Designing a nanobody against proteasome assembly chaperone 3

The target is proteasome assembly chaperone 3 from Sphaeropleales, possibly a single domain of it: MSTASSSIPAGFPVAVKSVAVDIDGLATDIIINTYLDAIVLIASQLGTMGTIIQAKQDATFEGKTTFSTSVLVGKRDEPLLTVAARQLVEHANSKGITKPLLCCLAFKEHTLETVKQLLAVVKEQQLL

The starting nanobody, numbered sequentially along its chain, is: QVQLVESGGGLVQAGGSLRLSCAASGSISGIILTGWYRQAPGKQRELVAAITDGGKPDYADSVKGRFTISRDNAKNTVYLQMNSLKPGDTAVYYCNLQQPKSEENYYYWGQGTQVTVSS

In silico complex, binder last:
Amino acid sequence: MSTASSSIPAGFPVAVKSVAVDIDGLATDIIINTYLDAIVLIASQLGTMGTIIQAKQDATFEGKTTFSTSVLVGKRDEPLLTVAARQLVEHANSKGITKPLLCCLAFKEHTLETVKQLLAVVKEQQLL
Amino acid sequence: QVQLVESGGGLVQAGGSLRLSCAASGSISGIILTGWYRQAPGKQRELVAAITDGGKPDYADSVKGRFTISRDNAKNTVYLQMNSLKPGDTAVYYCNLQQPKSEENYYYWGQGTQVTVSS
């Protein structure tokens, strides 16, 4: 049964998953919003959007799946955040997801343990 | 355009040491991060040590105090000194390099080198 607006392309419903966890001893909100053409992942300890990083699958390297990241908002001198975004999109791809991932990451400190714990939560809670 | 060659893996007894090397060649200007990952059988790949272009290292808690990452810019080589090795450190170790080009950061992987720690 079509809706009253069936002649206009309807976006898919936003699928939303969220958890509140402690990462490195700090309360962290993780929110995953799924859209037709992208996934938005927010991980915030600061109540702000933080650094915004696009992570996507590339199709160009000798038949092997590769991934790249782009800092869209924020400083480019935070390479551990780009590592987090890269690992998140790689994990999503291992689950069959080929959409680009927009990662909004706002941690008090950007350390290797922060990256590790974020990845562990996403995997353990099956958020992607 | 970028090739990474790991070396230095092998078999070592618990308590021993190994030094891994990751030599980068090709179009290697502008590297911003080099990292060592490991993957044990049946486990997912994990980042254990990383070093920025400016030489700032960081480590996973499981290896802090035992592993040291360093960079020789003249040789375009990153090292992982692994001391006080435990059987739990047994894994294939991979070097990974992050390089920005234009508006994107690209990642390159080596083929891996096996580290086996016997008790």

All structures here are computed, and so is every verdict on whether an edit strengthens, weakens or preserves binding.

The nanobody's E104, in CDR3, forms a salt bridge with target K56 but lies near the negative target D58. Would E104->T be expected to raise or lower binding? Raise it, most likely. Threonine hydrogen-bonds to target S70 instead, and shedding the repulsion may outweigh losing the salt bridge. This candidate becomes the template, the best design so far.

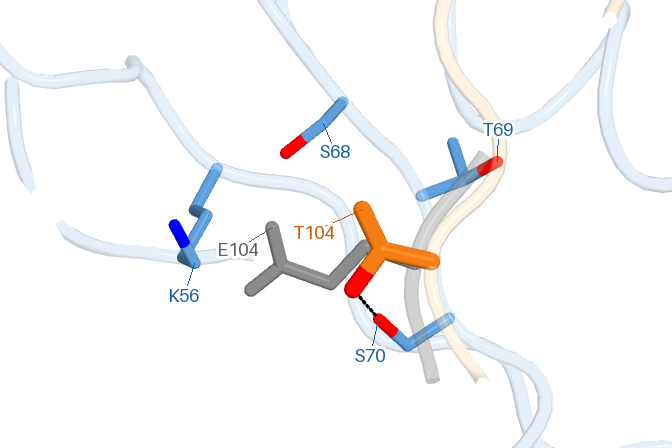
E104->T beside target K56, S68, T69 and S70, with the old side chain gray, the new one orange and target residues blue. In every panel, a dashed line is a polar contact in that particular model; a bond that most other predictions lack is treated as absent in the text.

Also in CDR3, Y107 hydrogen-bonds to target T69 and T82 and rests against R86. How does Y107->W change predicted affinity? It probably lowers it. Tryptophan keeps the T69 bond and lies against T82, V83 and R86, but hydrogen bonding to T82 goes, as does the bond from nanobody Q98 to the target's P79 backbone. Extra bulk seems a poor substitute for tyrosine's hydroxyl.

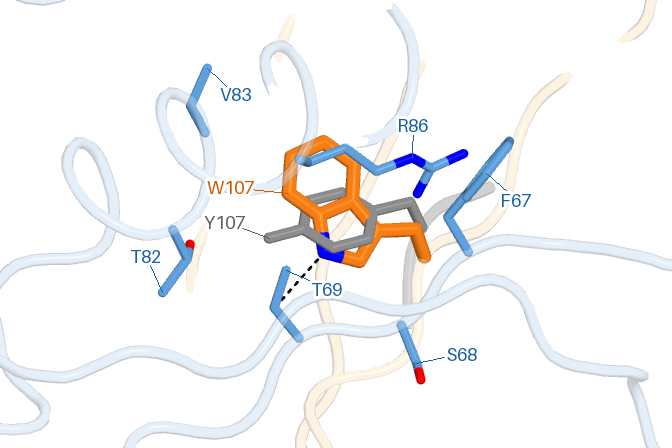
Y107->W among target T69, T82, V83 and R86.

In CDR1, L33 leans on target P79. Is the L33->I candidate predicted to bind more tightly or more loosely than the template? Far more loosely, with no reliable bound structure emerging. Isoleucine is just as hydrophobic, but it branches next to the backbone, which may not suit this spot.

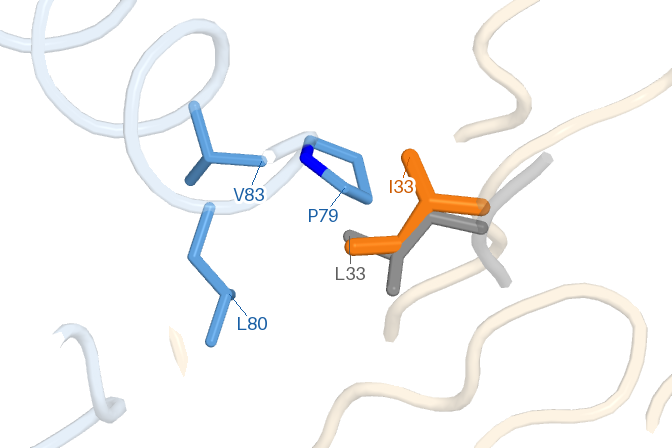
L33->I near target P79, L80 and V83.

Its neighbor I32 also sits against target P79. Is I32->L a predicted improvement or a regression? A large improvement. Leucine only grazes target R76 and P79, while nanobody Y107 gains contact with target S68. Such light contacts hardly explain the gain, though the loop may settle more comfortably. The edit joins E104->T in the template.

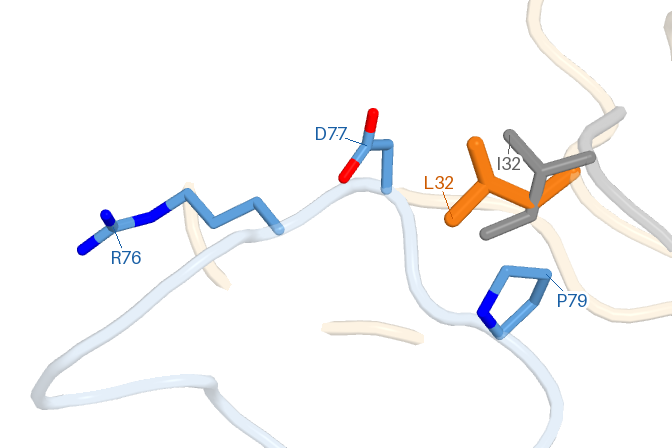
I32->L near target R76, D77 and P79.

N105 in CDR3 pairs its backbone with that of T69, on a target strand. Where does N105->G stand relative to the template? Far behind in predicted binding, and without a dependable binding position. Glycine can make the same backbone bond, but its flexibility may leave the loop too loose to hold it.

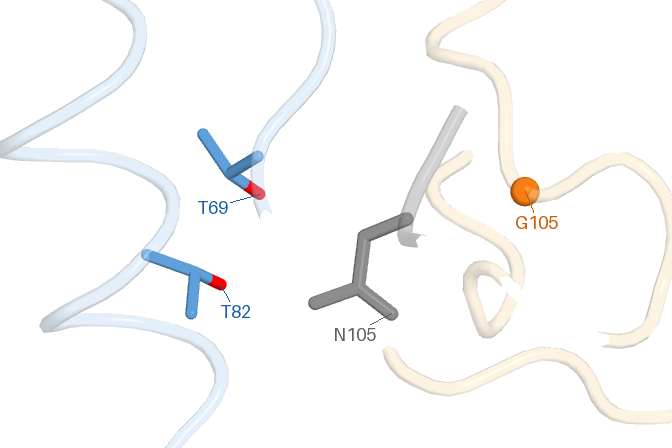
N105->G, laid onto the earlier design's pose, with target T69 and T82.

In the current template, L33 touches target P79 and L80. Would L33->F be expected to raise or lower binding? Raise it, most likely. The ring lies against L80 and V83, a hydrophobic patch on a target helix that plausibly suits a larger, flat side chain. Nanobody Y37 gains hydrogen bonds to target R86 and Q87, and nanobody T52 meets P79. Meanwhile nanobody R45 gives up both a salt bridge to target E90 and an unfavorable approach to R86, and Q98 loses its bond to the P79 backbone. The template takes on F33.

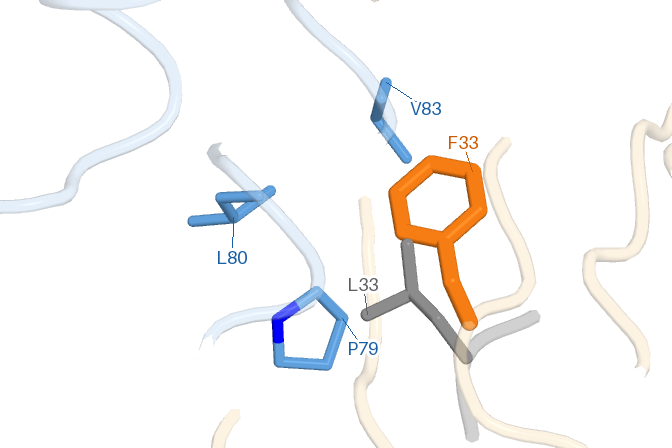
L33->F beside target P79, L80 and V83.

Q98 in CDR3 hydrogen-bonds to target T82. How does Q98->E change predicted affinity? It probably lowers it sharply. The T82 bond survives, but nanobody E46 loses its salt bridge to target K116, and Y107 leaves target S68. A charge partly buried beside the helix may be costly enough to shift the whole nanobody.

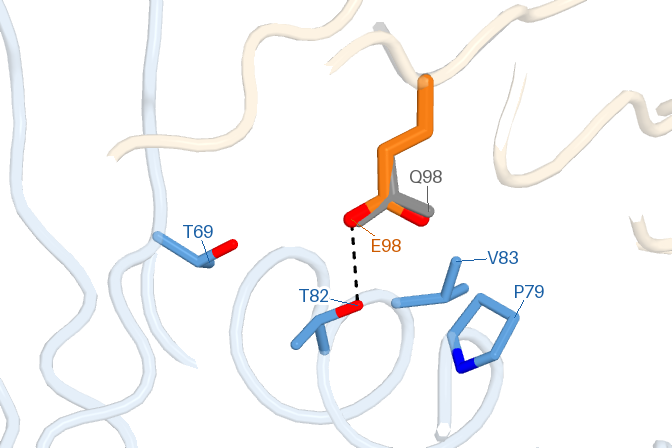
Q98->E among target T69, P79, T82 and V83.

The CDR3 residue Y106 rests on target S68. Is Y106->H modelled as a tighter or a looser binder? Much looser, and no convincing complex is found. The smaller, more polar ring may cover the strand less well, although this contact alone hardly accounts for so large a drop.

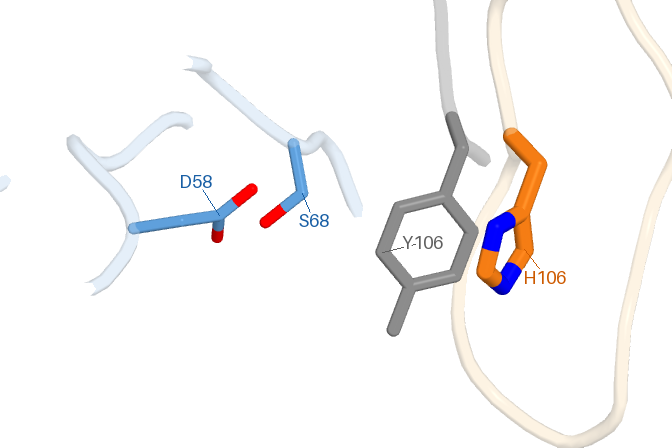
Y106->H with target D58 and S68.

Nanobody Y107 now lies against target S68, T69 and R86, hydrogen-bonding to T69 and the T82 backbone. On this template, is Y107->W a predicted improvement or a regression? A severe regression, this time with no trustworthy placement on the target. Together, the tryptophan candidates suggest that tyrosine's size and hydroxyl suit the space between strand and helix.

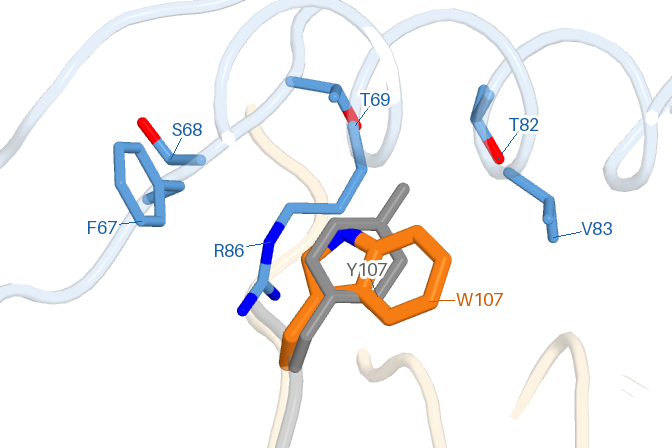
Y107->W on the later template, with target S68, T69, T82 and R86.

E103 in CDR3 hydrogen-bonds through its backbone to target S70. Where does E103->G stand in predicted binding? Well behind the template. Glycine merely brushes target T69, S70 and V71, and nanobody Y37 and N96 lose their bonds to target R86. As at position 105, a side chain may help hold the backbone in shape.

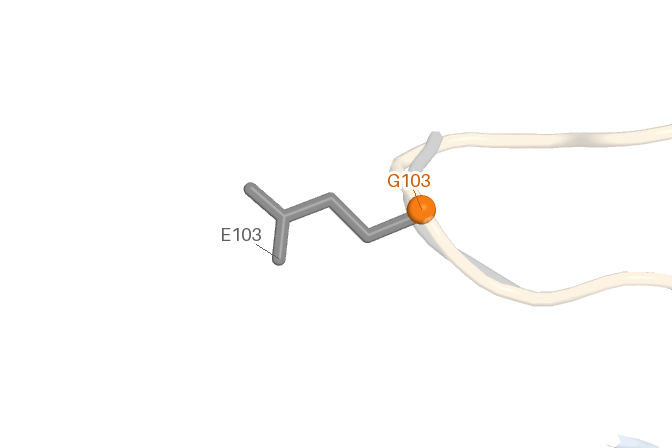
E103->G, with no target residue close enough to be drawn.

G54 in CDR2 has no lasting contact with the target. Would G54->K be expected to raise or lower binding? Lower it, most likely, and by a lot. Lysine forms a salt bridge with target D77, but nanobody Y37 loses its bonds to target R86 and Q87, and N96 its bond to R86. The peripheral bridge may come at the cost of a better central fit.

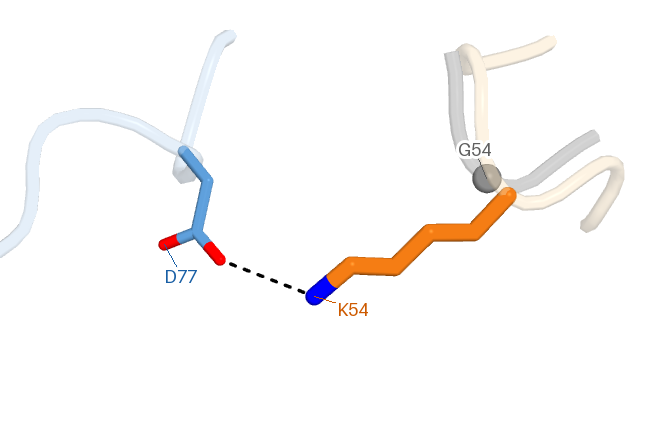
G54->K beside target D77.

Next door, D53 only skims target P79. How does D53->S change predicted affinity? It probably reduces it greatly. Serine makes no consistent contact. Nanobody Y107 gains a bond to target T82, but Y37 and N96 let go of target R86, and E46 of target K116. The local contacts do not explain this; aspartate may help shape CDR2.

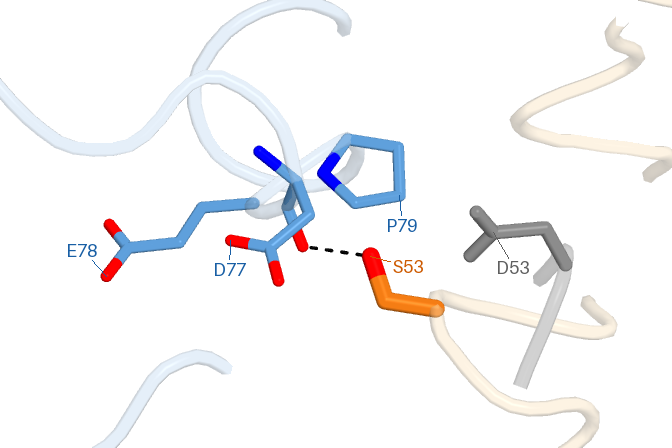
D53->S near target D77, E78 and P79.

Back in CDR3, Q98 still hydrogen-bonds to target T82. Is Q98->M predicted to bind more tightly or more loosely? Far more loosely. Methionine settles against target P79 and drops the T82 bond. Nanobody Y107 gains a bond to T82 and W109 touches target R86, but Y37 and N96 lose their bonds to R86. Taken with the glutamate result, this suggests that position 98 needs to be polar yet uncharged.

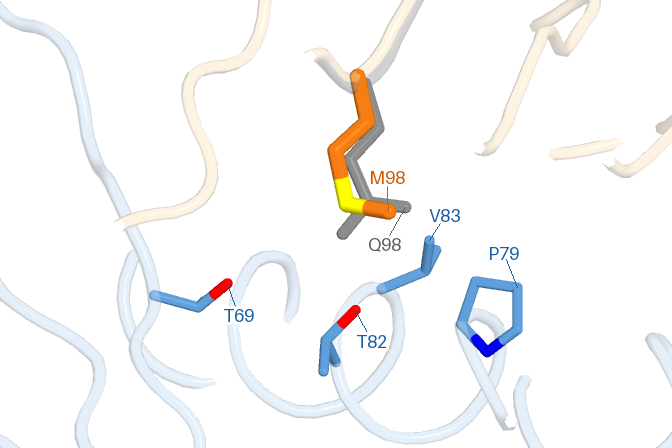
Q98->M among target T69, P79, T82 and V83.

Nanobody N105 holds target T69 through both backbone and side chain. Is N105->D a predicted improvement or a regression? Neither; it performs about on par, and the template keeps asparagine. Aspartate retains the backbone pairing without the side-chain bond. Given the glycine result, supporting the backbone seems to be what matters here.

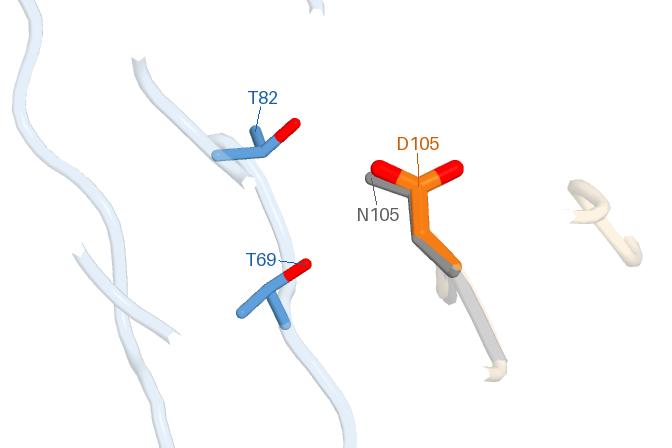
N105->D with target T69 and T82.

F33 in CDR1 covers target L80 and V83. Where does F33->V stand in predicted binding? Far behind the template. Valine touches target P79 instead, and nanobody Y37 loses its bond to target Q87. Like isoleucine, valine branches next to the backbone, and it is probably too short to span the patch.

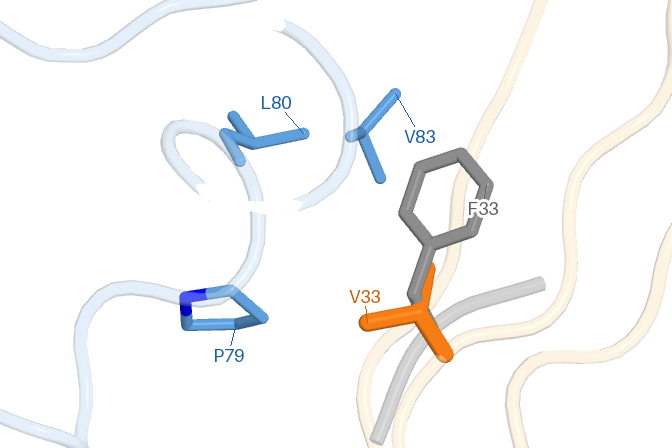
F33->V near target P79, L80 and V83.

The best design carries I32->L/L33->F/E104->T and is predicted to bind far better than the starting nanobody, with a confidently modelled interface: QVQLVESGGGLVQAGGSLRLSCAASGSISGILFTGWYRQAPGKQRELVAAITDGGKPDYADSVKGRFTISRDNAKNTVYLQMNSLKPGDTAVYYCNLQQPKSETNYYYWGQGTQVTVSS

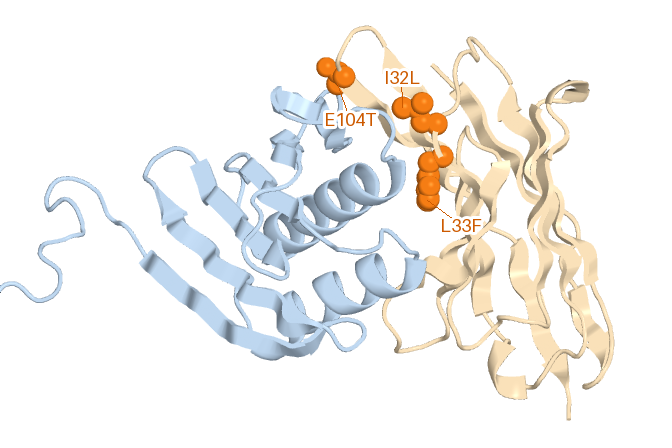
The final complex, with the target pale blue, the nanobody pale orange and side chains that differ from the start as orange spheres.

Against the target helix bearing P79, L80 and V83, the predictions favor leucine at nanobody position 32 and phenylalanine at 33, with neutral, polar Q98 bonding to target T82. Along the target strand from S68 to S70, they favor threonine at 104, asparagine or aspartate at 105, and tyrosines at 106 and 107, while E103 supplies a backbone bond.

Nanobody Y37 and N96 hold target R86, and those bonds vanish in several candidates predicted to be weaker. Framework residues Q44, E46, L47 and D61, with D58 in CDR2, meet a second target surface around L112, E113, K116 and K123, though no candidate edits them.

The predictions argue against glycine at nanobody positions 103 and 105, isoleucine or valine at 33, glutamate or methionine at 98, histidine at 106 and tryptophan at 107. They also favor keeping D53 and G54, however little these touch the target.